Mutating a minibinder against bacterial lumazine synthase

The site on this target, bacterial 6,7-dimethyl-8-ribityllumazine synthase, poses a problem of mixed chemistry. A helix displays leucines among basic and acidic side chains, then runs into a loop where glycine and proline sit beside more acids. A binder has to cover the nonpolar surface without stranding the nearby charges away from water or a partner. All structures and binding effects here are computed rather than measured, and the predictions may be mistaken.

Target sequence: MSNVVKNAGKRKAGGGRSKRSLPPFQSQVLEWKGKTHGAGFRFGIIVSRFNQSITDPLLKGALRVLGEQGVGPEDIEVVKVPGAFEIPGAAKKLGLLGRFHALICLGAVIQGETPHFHYISTEVSRGIGQLSLELGLPVIFGVLTTDSMEQAIARSGNEINKGAEAALAAIETAHLYRTLK

Starting binder, 65 residues: SEEFERTYERYKEELEEALSRLTKDPEVARKYRKEFEMYGFIARYPGEDLSSAKEFIEEVRRLAQ

Backbone model:
């Protein structure tokens, strides 16, 4: 592997400079990292309407992070689906359009009186993961799978928000994928 | 609503005034406008308002000092 670090800025691409022995254990492993600024990327968001009291705050958290990182509304497309089970299929439809640098999947599956919690949680997680591999595209899992409504509320707030975390992961992974080409 | 849109347009004018004092670089100004537009878009959801947009204008004003 090359010891070249590529930057999006005006700096030189990381070097073909030869070298010298490096000190032990410092800077000797090539690391690839994403960046957090979002200008120049397009994002698709798939959000379920079921549990809207949770998924609306998730979407707002994601949009806030995207805006903070320089992504405008014109570079975001939002698709709403009835429930979390429909997320992987809609994400596939968006991914196949070929215009997104990452997809963000937002939903809430809350354990309670539904006898299908584990099945839905498992199938949504599996479908999103498989789709990301199939497309070679970041498809970020921002679906809450919680034991209670209180846990879902705690992770969809102003300070702790899974949607905000998913948006940041989407930006970082989009940068990383662009770099690893 | 008409009152929402009127407030939003007033805030856009306040943002432009603040940006003119912050920077002469069009690309920097465009970045701040995009973030402001996101707060306007978010404000259209039920239970939201333009408070984040207003807070953002105040942040830009502080940066411009």
């Amino acid at each position: 592997m090359s010891n070249v670090v590529k930057n999006a800025g005006k700096r030189k691409a990381g070097g073909g400079r030869s070298k010298r022995s490096l000190p032990p254990f410092q800077s000797q492993v090539l690391e690839w990292k994403g960046k957090t600024h979002g200008a120049g990327f397009r994002f698709g968001i798939i959000v379920s309407r079921f549990n809207q009291s949770i998924t609306d705050p998730l979407l707002k958290g994601a949009l806030r992070v995207l805006g903070e990182q320089g992504v405008g509304p014109e570079d975001i497309e939002v698709v709403k689906v009835p429930g979390a089970f429909e997320i992987p299929g809609a994400a596939k439809k968006l991914g196949l359009l070929g215009r997104f640098h990452a997809l963000i999947c937002l939903g809430a599956v809350i354990q309670g009186e539904t006898p299908h919690f584990h099945y839905i949680s498992t199938e949504v997680s599996r479908g999103i993961g498989q789709l990301s591999l199939e497309l070679g595209l970041p498809v970020i899992f921002g679906v809450l799978t919680t034991d209670s409504m209180e846990q879902a509320i705690a992770r969809s707030g102003n300070e702790i928000n899974k949607g905000a975390e998913a948006a940041l992961a989407a930006i970082e992974t989009a940068h990383l994928y662009r770099t690893l080409k | 609503s008409e009152e929402f849109e009127r407030t939003y347009e007033r805030y856009k004018e306040e943002l432009e005034e603040a940006l003119s004092r912050l920077t002469k670089d069009p690309e920097v100004a465009r970045k701040y406008r995009k973030e402001f537009e996101m707060y306007g878009f978010i404000a259209r959801y039920p239970g939201e308002d333009l408070s984040s947009a207003k807070e953002f204008i105040e942040e830009v004003r502080r940066l411009a000092q």

The starting binder is the first working design, and it meets the target mainly through helix 2. Its Met38, Phe41, Ile42 and Tyr45 gather around target Leu63. On one side, binder Lys34 pairs with target Glu74 and Asp75, and on the other, binder Glu48 pairs with target Lys60.

1. The design changing binder glutamate 37 to isoleucine is compared with the working design, and its predicted binding is worse. Glu37, on helix 2, rests against target Pro73, close to the like charge of target Glu74. Isoleucine would remove that repulsion, yet the mutant cannot be placed reliably on the target. A β-branched side chain may suit the helix poorly, but the contacts do not explain the loss.

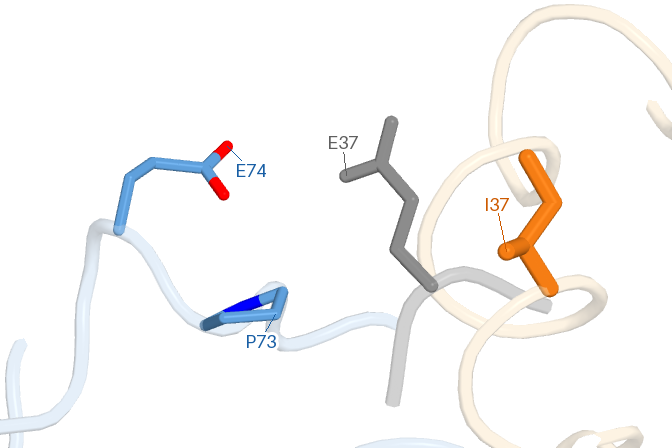
Glutamate 37 to isoleucine, overlaid on the earlier design's pose, with the old side chain in gray, the new one in orange and target Pro73 and Glu74 in blue. Each close-up shows one of several predicted models, with close polar atoms joined by dashes; the description keeps to bonds found in a majority of the models.

2. After mutation of glutamate 35 to tyrosine, the binder is expected to lose affinity relative to the working design. Glu35, on helix 2, lies against target Gly67 and Glu68, while the tyrosine design has no dependable bound arrangement. Glycine lets a neighboring helix approach closely, so there may be too little room for an aromatic ring.

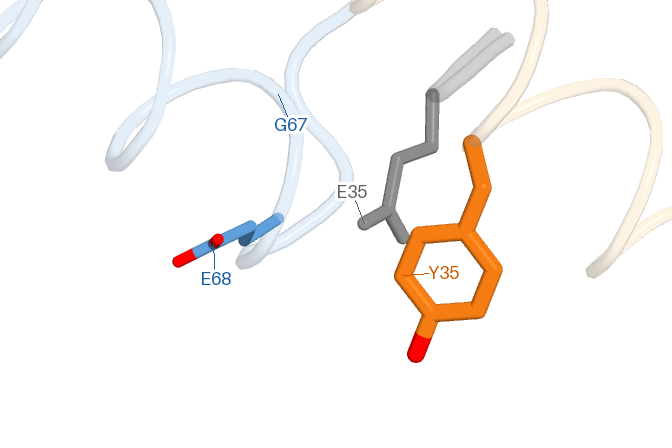
Glutamate 35 to tyrosine, with target Gly67 and Glu68.

3. The glutamate 35 to glutamine design is modelled as an improved binder. Gln35 keeps the packing against target Gly67 and Glu68. Elsewhere, binder Lys31 gains contact with target Gln69, and binder Lys34 loses its salt bridge to target Asp75. Glutamine has nearly the shape of glutamate without the charge, so it probably preserves the fit while easing repulsion from target Glu68. This becomes the working design.

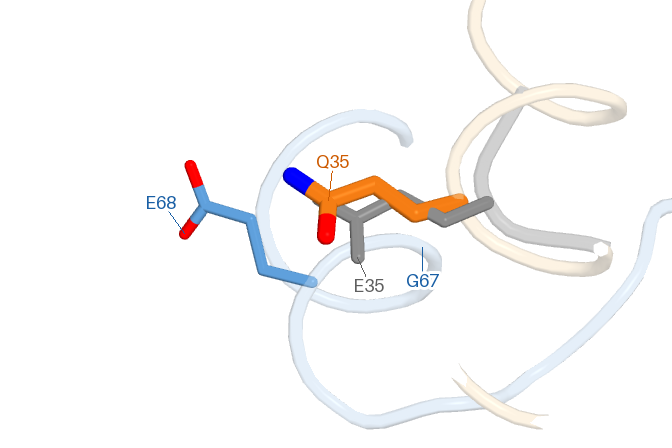
Glutamate 35 to glutamine, with target Gly67 and Glu68.

4. After mutation of binder lysine 34 to arginine, the computed affinity for the target is lower. Lys34, on helix 2, lies along target Gly70 and Gly72 and forms a salt bridge with target Glu74. Arginine keeps the charge, but this design's position on the target is uncertain. Its broad guanidinium group may fit the loop less well than lysine's small tip.

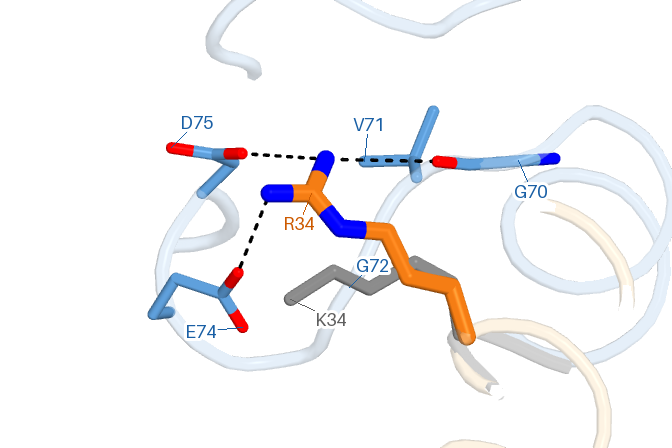
Lysine 34 to arginine, with target Gly70, Val71, Gly72, Glu74 and Asp75.

5. Changing tyrosine 39 to alanine yields a binder predicted to grip the target far less firmly than the working design. Tyr39, on helix 2, only grazes target Arg64 and Glu68, yet no convincing complex emerges without it. Such light contact does not explain so large a loss. The ring may instead support the binder's own fold.

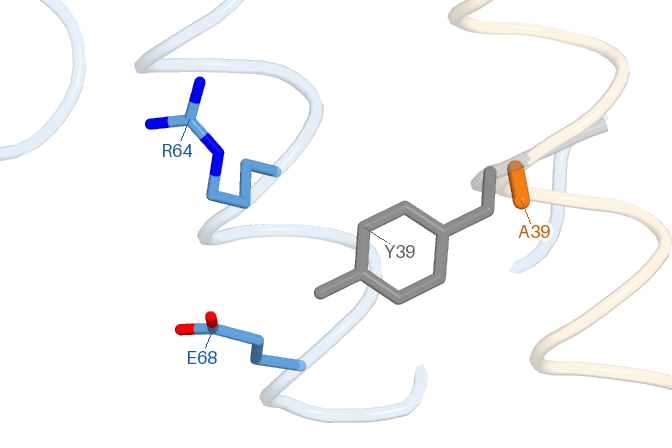
Tyrosine 39 to alanine, with target Arg64 and Glu68.

6. The design changing binder lysine 31 to arginine is set against the working design, and its predicted binding is about equivalent. Lys31, on helix 2, touches target Gln69, whereas Arg31 donates a hydrogen bond to the backbone of target Glu68. The exchange appears to be an even one, and lysine is kept.

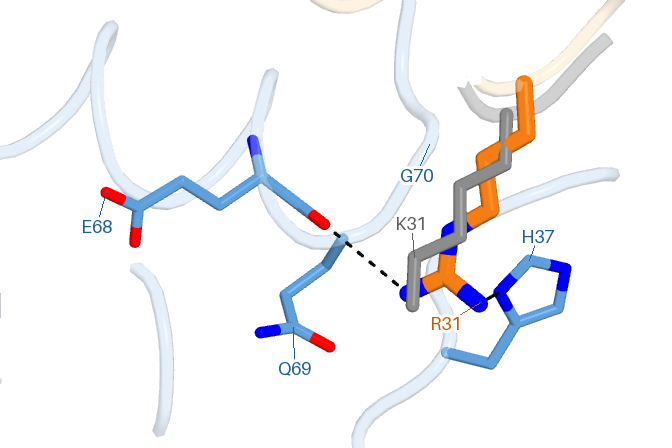
Lysine 31 to arginine, with target His37, Glu68, Gln69 and Gly70.

7. After mutation of lysine 31 to leucine, the binder is expected to show a large loss in affinity. The lysine that meets target Gln69 is gone, and the mutant has no well-defined placement. The target helix ends here, and the exposed carbonyls of such an end plausibly favor a long, positive hydrogen-bond donor. That would fit the tolerance of arginine as well as the loss with leucine.

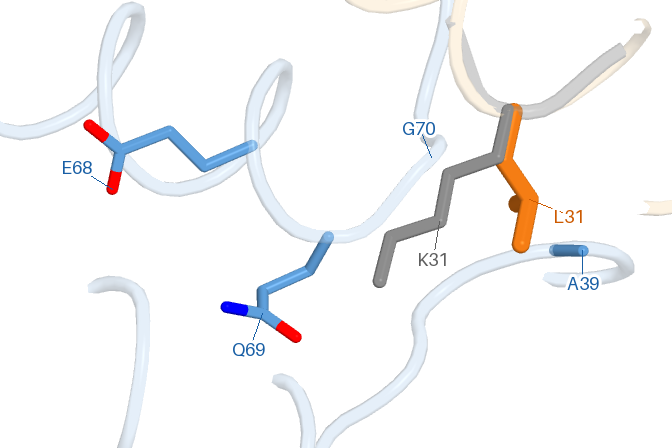
Lysine 31 to leucine, overlaid on the earlier design's pose, with target Ala39, Glu68, Gln69 and Gly70.

8. The glutamate 48 to aspartate design is modelled as a severely compromised binder. Glu48 reaches from a binder loop to lie against target Lys60 and pair with its charge. With aspartate, no trustworthy binding geometry is found. The charge is unchanged but the side chain is a methylene shorter, which suggests that reach matters, although aspartate could also alter the loop's shape.

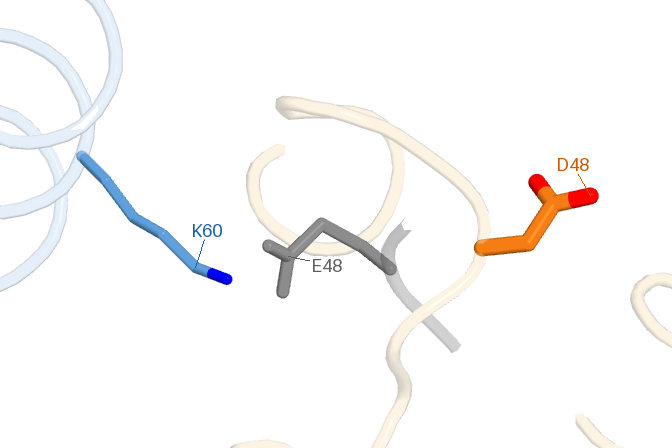
Glutamate 48 to aspartate, with target Lys60.

9. After mutation of binder glutamate 37 to methionine, the predicted affinity is lower. Met37 still touches target Pro73 and puts no charge near target Glu74. However, binder Lys31 loses contact with target Gln69, binder Lys34 with target Gly70, and binder Phe41 with target Pro73. Methionine suits helices, so branching cannot account for both losses at this position. Glutamate may help hold its neighbors in place, or simply suit a partly solvated edge better than a nonpolar group does.

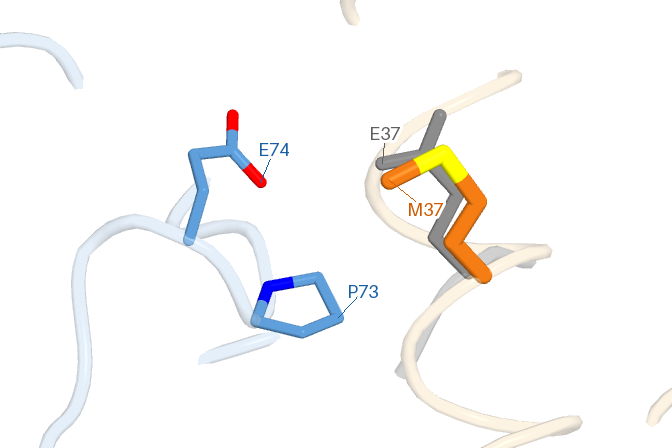
Glutamate 37 to methionine, with target Pro73 and Glu74.

10. Changing phenylalanine 41 to aspartate yields a binder expected to hold the target far less firmly. Phe41, on helix 2, spans target Leu63 and Pro73, and the mutant cannot be positioned with any certainty. Aspartate likely costs twice, by removing a broad nonpolar surface and by putting a charge where those target residues cannot compensate for lost water.

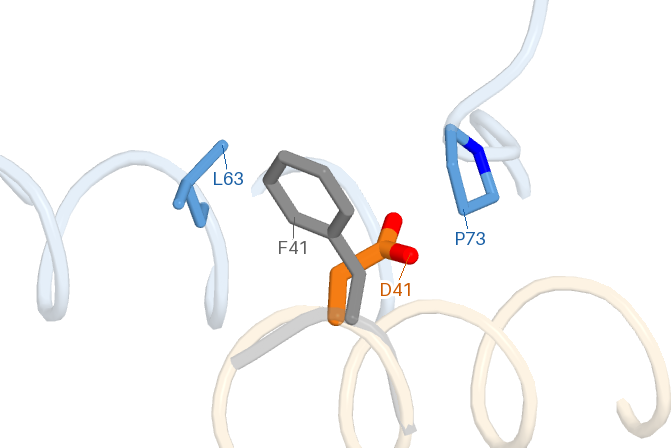
Phenylalanine 41 to aspartate, overlaid on the earlier design's pose, with target Leu63 and Pro73.

11. The design changing binder tyrosine 45 to glutamine is compared with the working design, and its computed binding is worse. Tyr45, on helix 2, covers target Leu59, Lys60 and Leu63, while Gln45 only brushes target Leu59 and Lys80. Binder Ile42 picks up target Lys60, but binder Lys31 loses target Gln69 and binder Lys34 loses target Gly72. A flexible amide seems a poor substitute for the ring on this largely aliphatic surface.

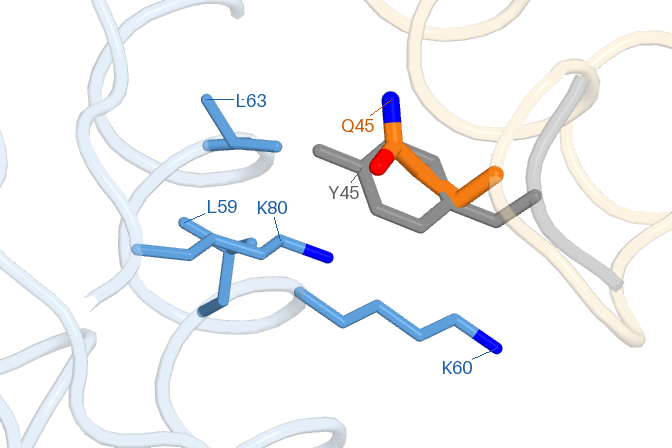
Tyrosine 45 to glutamine, with target Leu59, Lys60, Leu63 and Lys80.

12. After mutation of serine 52 to glutamate, the binder is expected to show a large gain in affinity. Ser52, on helix 3, makes no consistent contact with the target. Glu52 lies against target Arg64 and forms a salt bridge with it, and binder Glu48 now pairs with that arginine too. The longer, acidic side chain probably helps by reaching a positive charge that lacked a partner on the binder. This becomes the working design, carrying Gln35 and Glu52.

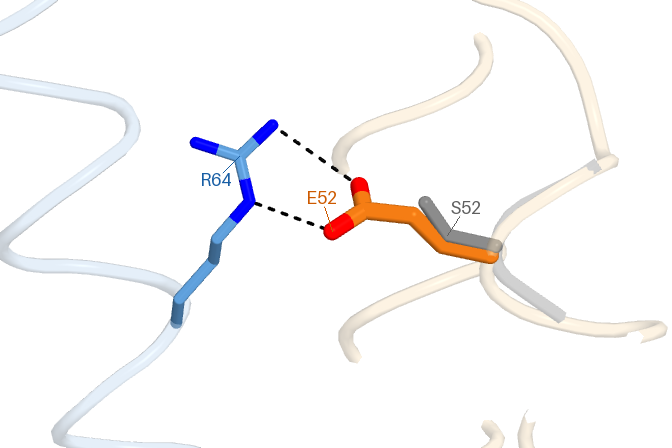
Serine 52 to glutamate, with target Arg64.

13. The lysine 31 to arginine design, now with Glu52 present, is modelled as a binder roughly equivalent to the working design. In place of lysine's contact with target Gln69, Arg31 touches target His37 and again hydrogen bonds to the backbone of target Glu68. The new contacts bring no evident advantage, so Lys31 stays.

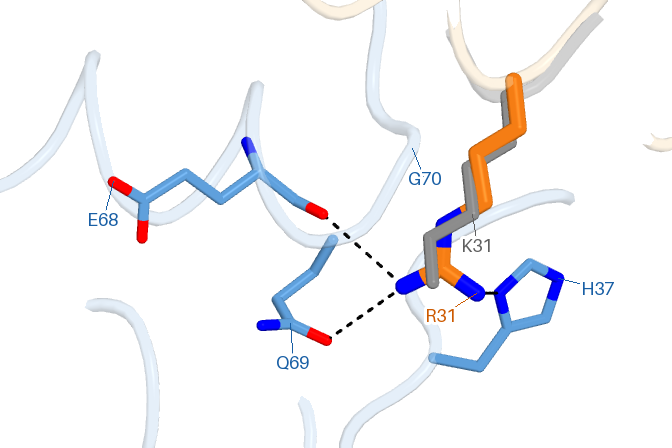
Lysine 31 to arginine, with target His37, Glu68, Gln69 and Gly70.

14. After mutation of binder lysine 34 to arginine in the current working design, the predicted affinity is lower. Lys34 meets target Gly70, Gly72 and Glu74. Arg34 keeps the Gly72 contact and the Glu74 salt bridge and adds a bridge to target Asp75, but it no longer lies against Gly70. Arginine loses in both backgrounds, which suggests that a close fit along this loop is worth more than an extra charge pair.

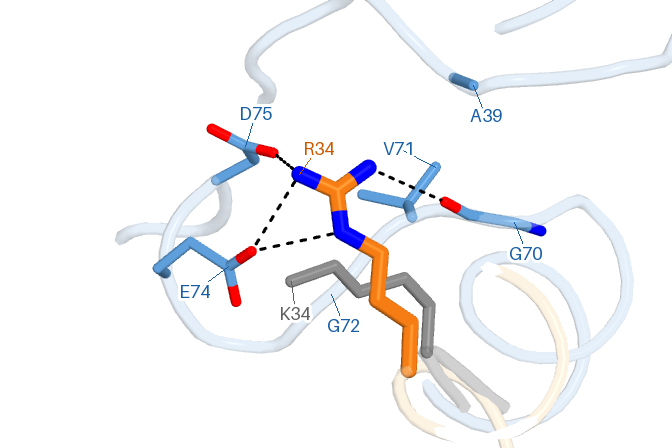
Lysine 34 to arginine, with target Ala39, Gly70, Val71, Gly72, Glu74 and Asp75.

15. Changing glutamine 35 to alanine yields a binder predicted to grip the target much less firmly. Gln35 fits against target Gly67 and Glu68, and the alanine design finds no reliable seat. Alanine is neutral too, so removing the original charge is evidently not enough. Together with the glutamate and tyrosine results, this points to a need for an uncharged, polar side chain of medium size.

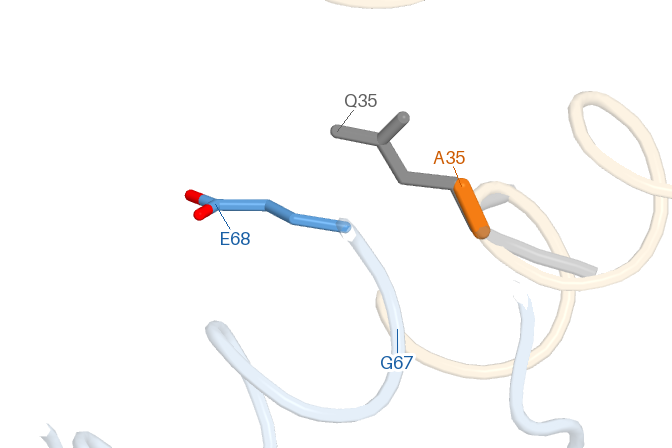
Glutamine 35 to alanine, overlaid on the earlier design's pose, with target Gly67 and Glu68.

16. The design changing binder proline 46 to phenylalanine is set against the working design, and its predicted binding is better. Pro46, at the end of helix 2, scarcely reaches target Lys60, whereas Phe46 lies across target Asp56, Leu59 and Lys60. Binder Tyr45 gives up target Lys60 and Leu63 and gains target Lys80. Binder Glu48 stops packing against Lys60 but keeps its salt bridge there. The surface covered by the new ring likely outweighs these losses, and removing proline may also relax the helix end. The mutation is kept.

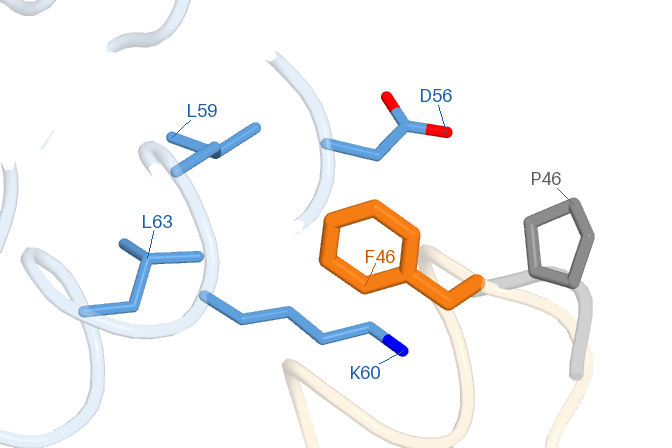
Proline 46 to phenylalanine, with target Asp56, Leu59, Lys60 and Leu63.

The best design overall is design 16, which combines glutamate 35 to glutamine, proline 46 to phenylalanine and serine 52 to glutamate. It is predicted to bind far better than the starting binder, and its interface is modelled with confidence.

Final binder: SEEFERTYERYKEELEEALSRLTKDPEVARKYRKQFEMYGFIARYFGEDLSEAKEFIEEVRRLAQ

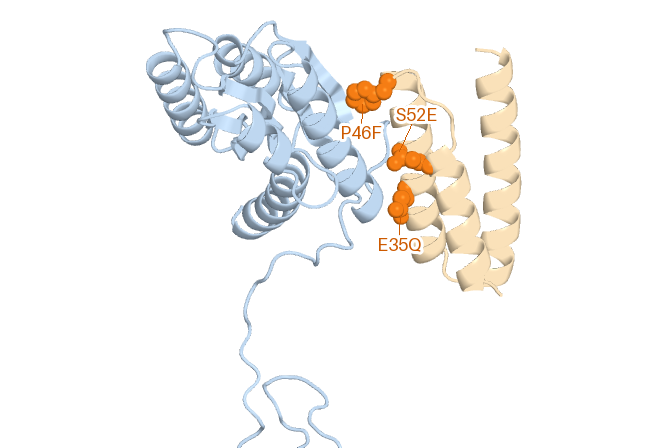
The whole final complex, with the target in pale blue, the binder in pale orange and the side chains that differ from the start as orange spheres.

Against this target, the predictions favor a nonpolar stripe along binder helix 2. Met38, Phe41 and Ile42 surround target Leu63, and the aromatic rings of binder Tyr45 and Phe46 extend the cover over target Leu59 and the neighboring lysines. The case for Met38 and Ile42 rests on contacts alone, since neither is mutated.

Around that stripe, the predictions favor polar side chains matched in length as well as charge. Glutamates at binder positions 48 and 52 pair with target Lys60 and Arg64, lysine at 34 follows the target loop to Glu74, and glutamine at 35 fits against target Gly67 and Glu68. Binder position 31 accepts either lysine or arginine. Binder Glu37 and Tyr39 are worth keeping, although their contacts alone would not suggest it.

The changes to avoid in the binder, by these predictions, are replacing the ring at 39, 41 or 45 with a smaller side chain, putting a nonpolar residue at 31 or 37, and making 35 acidic, very small or bulky. Even swaps that keep the charge need care, since aspartate at 48 and arginine at 34 are both expected to weaken binding.